# Design review of a minibinder against β-ketoadipate enol-lactone hydrolase

The target is the β-ketoadipate enol-lactone hydrolase protein from Burkholderiaceae.

Target sequence: MSPKEGAMMTSANVAQVNGVGIEYVEQGDGLPLVFVHGYISDHRVWDYQRHIFSAHNRFIAPSQRYFGTRPWPDSGKGFSPSTHVEDLAALIRKLDVAPAHVVGWSYGAALALALAVRHPDCVRSVFAYEPGVTTFVENPLDARIVTEDRNDMVSAALALKNRGDTASAICAVFDHANGSTGLFDALPNTLRSIFLDNARTVPLMFGEAEPLSISRADLARINVPVVMARGKLSRPLYRIATDTAHGCIPTSRLVVIPNAMHAAPILMPTRFNQVLLDHLAALGIA

Starting binder sequence: MRTKEELEILLLAMFSAIFPLLEGMGKPVEYFSWIDENDEFHFKAGKRDFSAEEFLDLLKEVLPDFDFDDDDNDFFGFSDDELDRIYDRFQ

A model of the two together, with the target as the first chain:
């Protein structure tokens, strides 16, 4: 037990890409798996995946530009999906792990899809859990439902952010995303701290950055294996985004996790990890 | 063998899943969960407050075949009968 545990050390590193330092954690050997966190978080949200996937794979999880606890390289001016996609591509090339298996959650799932579209040489497969992008939703009823669901989440958080209460804004976003009351306040302190440590990114989310846009034609061009995954209990925003993206990606499968919601990677890690393991196993067979 | 933290996260996930399911059965319940300054979980549902241990005991009563200590034991959801029994305990 002790020798094996000592050999599985977490390594905190900084890579210089696109003129900035990007912190990342790397552990294990084998197939490169790149884990992409969502809004208001950092590489630490993947700790339950790190323990499992570093045993037989090369686990890599960056804290994307402006996220995490490191000093920002500027005042936040470069905060955008394009910045984050280009940083991910540069990191994957810098680490010499192209093409990589990319695992994304929420905003990170949207970035994983965008990476596969814009930098296909960097991506061997995508596992996308509940992407928050809906620019490919064209059915009018579905489009209305996702717009209303997103507006409900944004309105509560924006009001709290505008009053300077970013902690409550984070709580409101987290609870809304998971369709639950009091969920954020009940997270263990170690998990809650990850989101609160990223409170300084909340104003950037409402800033001037161009929103992420992925078209149906973009998705149709993806030619690597993709799993689109979601919780059975997830809000309409994520269910419709996930299911519609699956319908647009010819090489994809849809996986629905029973009793799961948006935060499955941290709230149902055993079930989330099994679905991800199944994805990787299917690639080894194919 | 779940750690204490793994068990607490499972309880939170199960608690959070109950209420959308009850609402779909026409049995909405006010609920709230939090962790206090001593890192102790609290669960409020209807007129009842539960410690983490009390909520675990309730779930063990409703799910006698589910092994909460075995981290290979997947949870696939509650039946309507199980949800009715849980709902009654919130009154």

None of these binders has been made or assayed, so every structure and effect on binding is a computed prediction.

## Round 1: F19→E

F19→E, in the binder's first helix, is predicted to impair binding relative to the starting design, which is the first parent. Neither version can be placed reliably on the target, so contacts cannot explain the result. Trading an aromatic ring for a carboxylate may cost hydrophobic packing, possibly within the binder itself. F19 stays.

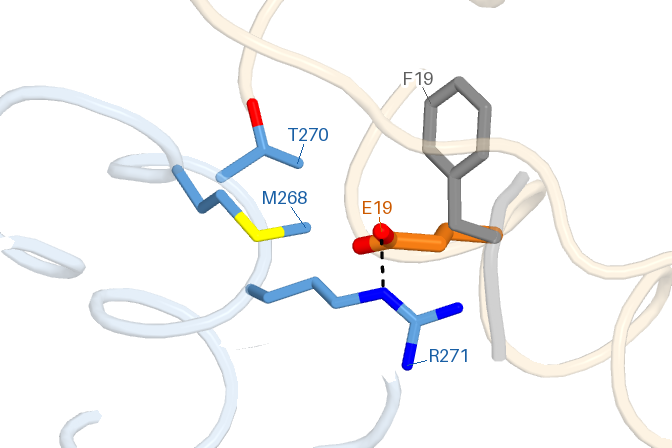
F19→E near target M268, T270 and R271, with the old binder overlaid on the new pose, the old side chain gray, the new one orange and target residues blue. In every panel, a dashed line is a polar contact in that particular model; the discussion ignores those that don't recur across predictions.

## Round 2: D74→Q

The loop mutation D74→Q is computed to be unfavorable. It removes a negative charge and lengthens the side chain, but the binding mode is uncertain both before and after, so the effect cannot be tied to any target residue. The parent is unchanged.

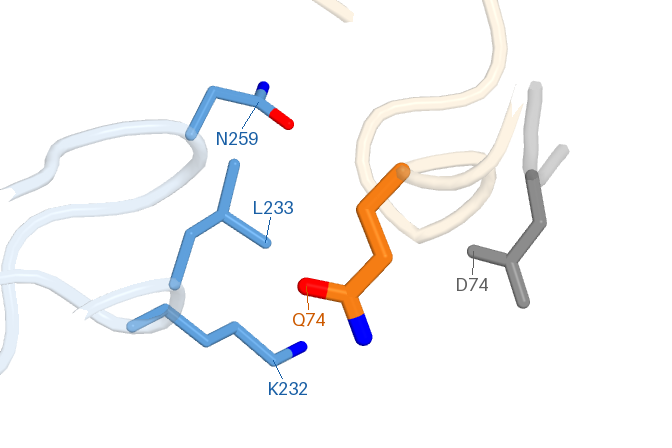
D74→Q beside target K232, L233 and N259, with the old binder superposed on the new pose.

## Round 3: F76→T

F76→T, in the same binder loop, is predicted to be deleterious. Threonine offers much less nonpolar surface than phenylalanine, though without a dependable placement for either design there is no telling which interaction suffers. The starting design remains the parent.

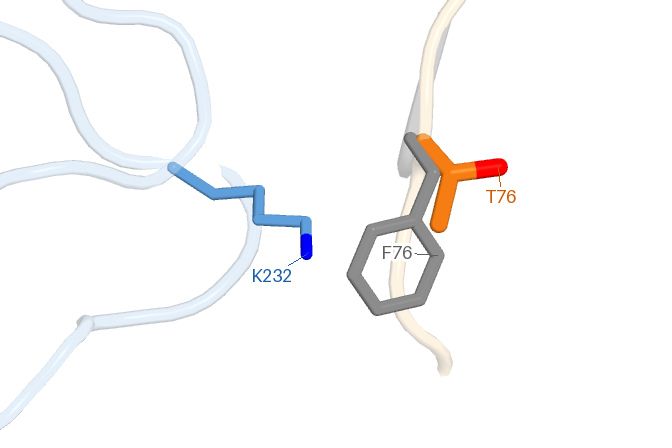
F76→T near target K232, with the old binder superposed on the new pose.

## Round 4: F41→L

On the binder's second strand, F41→L is predicted to improve binding greatly. The binder now takes a well-defined position, with L41 resting against A186 in a target helix.

Leucine keeps the site hydrophobic while shedding the broad ring. A plausible inference is that phenylalanine is too bulky to let this part of the binder settle against the target, although there are no reliable earlier contacts to compare. This variant becomes the parent.

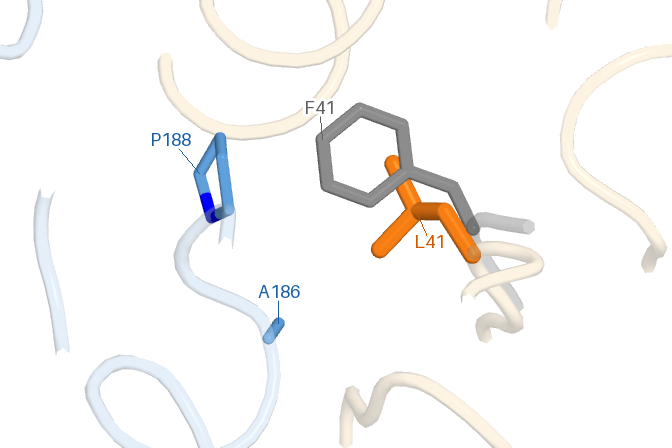
F41→L with target A186 and P188.

## Round 5: L21→N + Y31→H + D74→Q

Together, L21→N + Y31→H + D74→Q are computed to be unfavorable. In the first helix, binder L21 lies against target L233, whereas N21 hydrogen-bonds to target N259. On the first strand, H31 preserves the tyrosine's contacts with target S180 and T181 but loses its hydrogen bond to the G179 backbone, perhaps for lack of reach. In the loop, the salt bridge from D74 to target R271 gives way to a hydrogen bond from Q74, which also lies along T270 and R271.

Elsewhere, binder S16, P20 and S33 gain contacts, while I35 and D39 lose hydrogen bonds. Each mutation gives up a plausibly useful interaction, and none can be blamed alone, even though D74→Q also fares poorly in the starting design. All three are dropped.

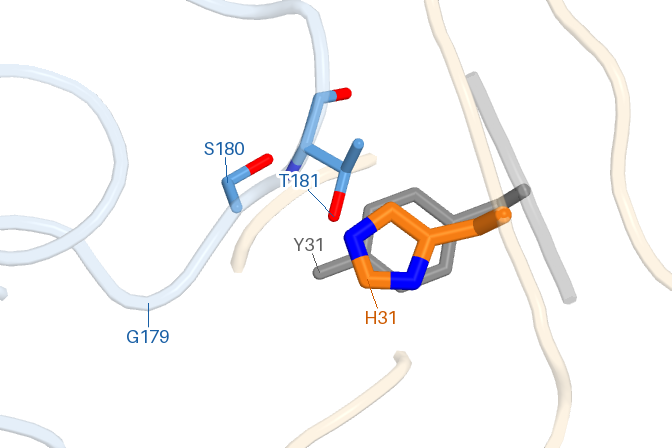
Y31→H with target G179, S180 and T181.

## Round 6: L12→P + D72→N + F78→Y

L12→P + D72→N + F78→Y is predicted to be strongly deleterious, and the binder no longer has a clear position on the target. In the parent, binder L12 sits against the hydrophobic target residues L183, A186 and L187. The two loop positions do little: D72 has no consistent partner, and F78 only grazes target N259.

Proline is the likeliest cause, because it removes the leucine side chain and tends to break a helix, but it is not tried alone. The parent stands.

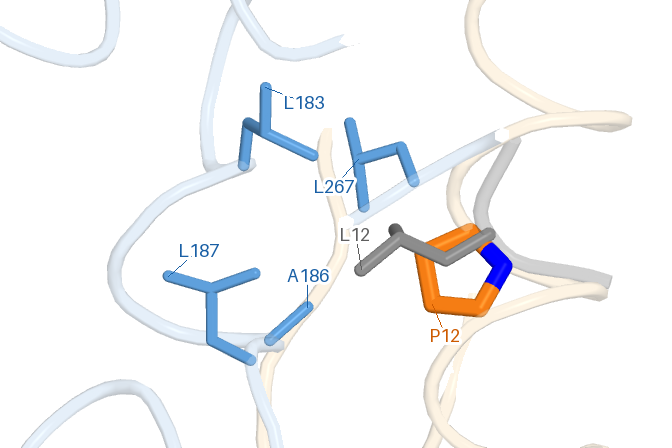
L12→P near target L183, A186, L187 and L267, with the variant overlaid on the parent's pose.

## Round 7: I9→L + L12→F + S16→A

The combination I9→L + L12→F + S16→A is predicted to impair binding severely. All three positions lie on the target-facing side of the first helix. In the parent, I9 meets target Y48, P188 and L267, L12 covers target L183, A186 and L187, and S16 touches target M261. The variant has no trustworthy placement.

All the new side chains are nonpolar, which suggests that this surface demands shape as well as hydrophobicity. Altered branching at 9, added bulk at 12 or the missing hydroxyl at 16 could each contribute. None is carried forward.

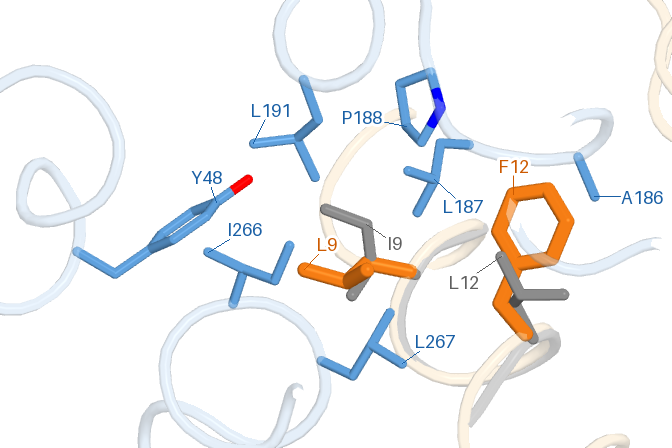
I9→L and L12→F among target Y48, A186, L187, P188 and L267, with the variant overlaid on the parent's pose.

## Round 8: G24→Q + W34→Y + I35→R

G24→Q + W34→Y + I35→R is predicted to be beneficial. On the first strand, binder I35 contacts target A186 and makes a main-chain hydrogen bond with D185. R35 keeps the A186 contact and instead hydrogen-bonds to the backbone of target A186 and L187, despite lying near the like charge of target R192. Y34 is as peripheral as the tryptophan it replaces, and in the helix Q24 brushes target L233, where glycine has no lasting contact.

Binder S16 also gains a hydrogen bond to target S180, S33 pairs backbone to backbone with target T181, and P20 meets target L233. Hydrogen bonds from Y31 to target T181 and from D39 to target N189 disappear. The same three gains occur in round 5, so they do not guarantee improvement. The new bonds at 35 may help, as may replacing a helical glycine, but the credit belongs to the set, which becomes the parent.

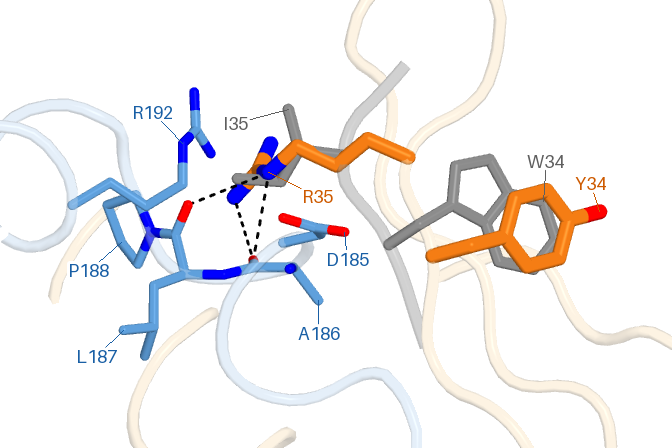
I35→R and W34→Y with target D185, A186, L187, P188 and R192.

## Round 9: D71→P

In the binder loop, D71→P is computed to be favorable. D71 makes only glancing contact with target M1 and T270, and P71 only with T270, while binder P20 loses its contact with target L233. These contacts do not explain the gain. Proline may stiffen the loop ahead of the interface residues 74 to 76, or removing the charge may help. P71 joins the parent.

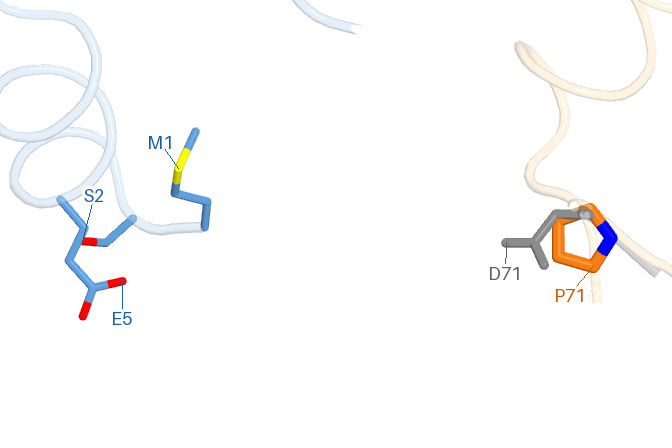
D71→P with target M1, S2 and E5.

## Round 10: A13→Y + L21→V + Q24→V

A13→Y + L21→V + Q24→V, all in the first helix, is computed to be highly unfavorable. Binder A13 fits against target L267, whereas Y13 extends to target N259, M261 and M268 and hydrogen-bonds to the N259 backbone. V21 retains only a trace of the leucine's contact with target L233, and V24 has no regular partner.

Binder D74 gains a salt bridge to target R271 but loses its M268 contact and its bond to the T270 backbone, and binder S33 loses its bond to target G182. The tyrosine may wedge the helix out of position, and two valines may weaken it, though these effects cannot be separated. Despite its new contacts, the variant is set aside.

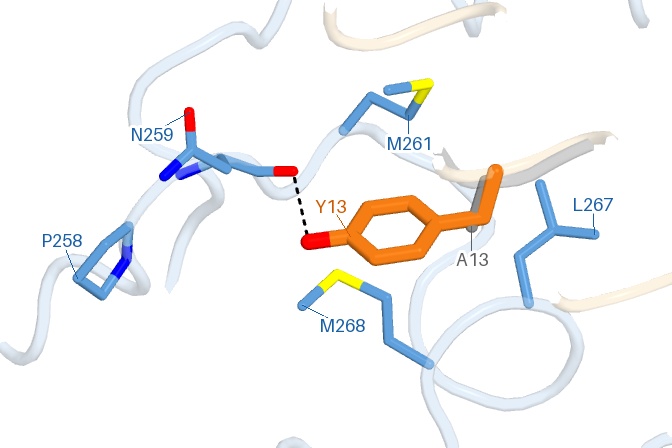
A13→Y with target P258, N259, M261, L267 and M268.

## Round 11: S16→M

S16→M is predicted to impair binding. The serine in the binder's first helix hydrogen-bonds to target S180, and methionine exchanges that bond for nonpolar contact with target L183 and M261. The binder loop gains some contacts, but the first strand loosens: Y31 comes off target S180 and T181, and S33 loses its backbone pairing with T181. A small polar residue here seems to let the target loop lie against that strand. S16 is retained.

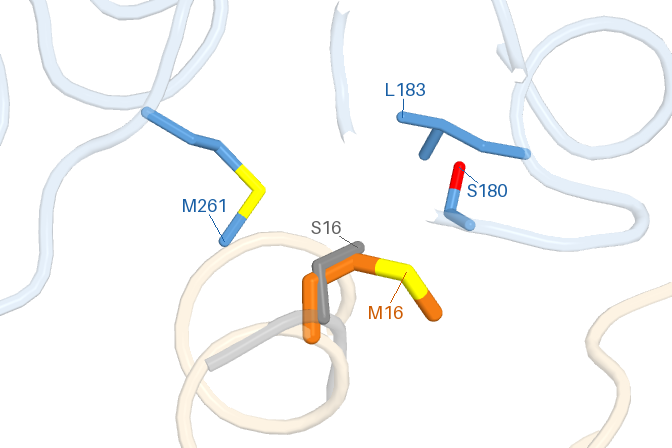
S16→M with target S180, L183 and M261.

## Round 12: F76→S

The effect of F76→S is predicted to be deleterious. Both residues hydrogen-bond through their backbone to target N259, but only phenylalanine also lies across N259 and M268. Its binder neighbors suffer too, as D74 loses contacts with target M268 and T270, and F75 with T270. New contacts from binder P20 and P71 apparently do not compensate.

The ring probably anchors this loop, which would also fit the result for threonine in round 3. F76 stays.

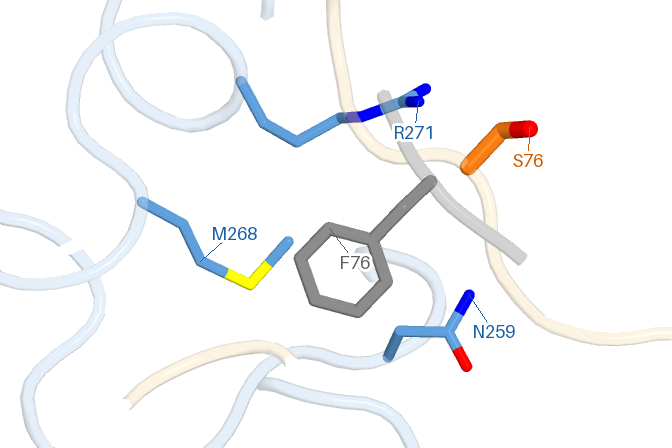
F76→S with target N259, M268 and R271.

## Round 13: D72→E

D72→E is predicted to be neutral. Either acid at this binder loop position only skims target T270, so an extra methylene with the same charge has little to alter. The parent keeps D72.

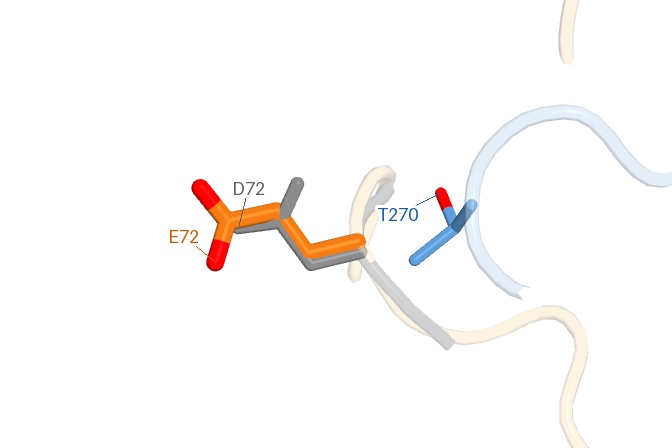
D72→E beside target T270.

## Round 14: E5→I + L12→M + P71→L

E5→I + L12→M + P71→L is predicted to impair binding sharply. Near the start of the first helix, binder E5 contacts target P188 and hydrogen-bonds to T190. I5 loses that bond and lies among target Y48, P188, L267 and P269. M12 keeps only target A186 of the leucine's partners, giving up L183 and L187. In the loop, L71 presses on target T270 and makes a backbone hydrogen bond to R271.

Binder S16 also loses its bond to target S180, and F32 and S33 lose contacts with target G182. Gains at the edges seem not to repay losses at the center, though no single mutation is isolated. The parent is kept.

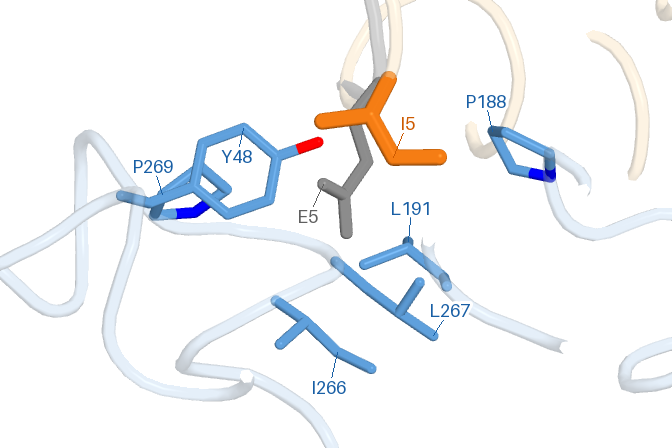
E5→I among target Y48, P188, L191, L267 and P269, with the old binder superposed on the new pose.

## Round 15: E5→N

E5→N is computed to leave binding about the same. Binder N5 still touches target P188 but loses the glutamate's contact and hydrogen bond with T190, while binder P20 regains target L233. The T190 bond therefore appears dispensable, or at least easily offset. E5 remains.

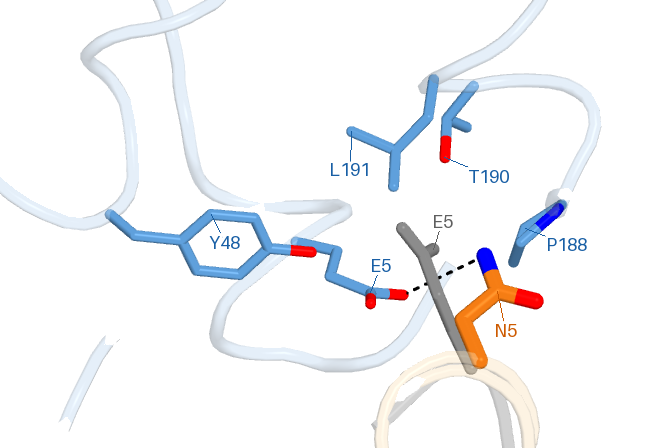
Binder E5→N with the target's own E5, Y48, P188, T190 and L191.

## F41→L + G24→Q + W34→Y + I35→R + D71→P

The best design of the series is the parent from round 9. It is predicted to bind far better than the start, with a confidently modelled interface.

Final binder sequence: MRTKEELEILLLAMFSAIFPLLEQMGKPVEYFSYRDENDELHFKAGKRDFSAEEFLDLLKEVLPDFDFDDPDNDFFGFSDDELDRIYDRFQ

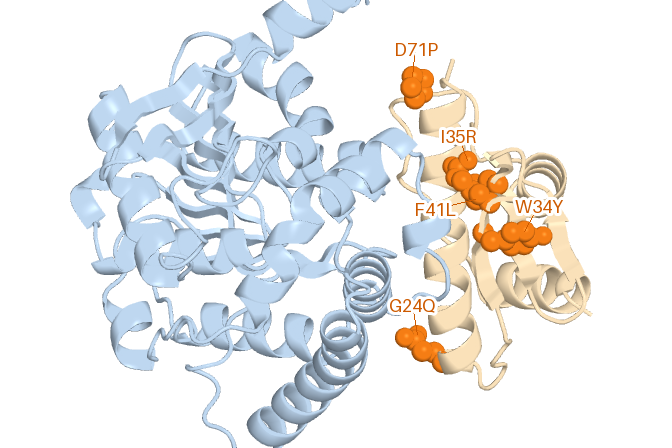
The final complex, with the target pale blue, the binder pale orange and the side chains that differ from the start as orange spheres.

## What this target wants from a binder

The predictions favor a helix with closely fitted aliphatic side chains: binder I9 against target P188, L191 and L267, L12 against L183, A186 and L187, A13 against L267, and L21 against L233. Every variant altering these positions fares worse, although always with several mutations at once. The clearest single preference is on the second strand, for leucine over phenylalanine at binder position 41, opposite target A186.

Along target G179 to L187, the predictions favor hydrogen bonds, largely to the backbone, from binder Y31, S33 and R35. Binder F32 adds packing, and the small polar S16 bonds to target S180. The binder loop does best with aromatic F76 on target N259 and M268, D74 and F75 at target T270 and R271, and proline rather than aspartate at 71. Binder positions 5 and 72 tolerate the polar replacements tried.

The changes to avoid are a long hydrophobic side chain at 16, a small polar one at 76, glutamate at 19 and glutamine at 74, and probably also proline or extra bulk at 12 and 13. New contacts are a poor guide when they come at the expense of the helix's fit or the strand's hydrogen bonds.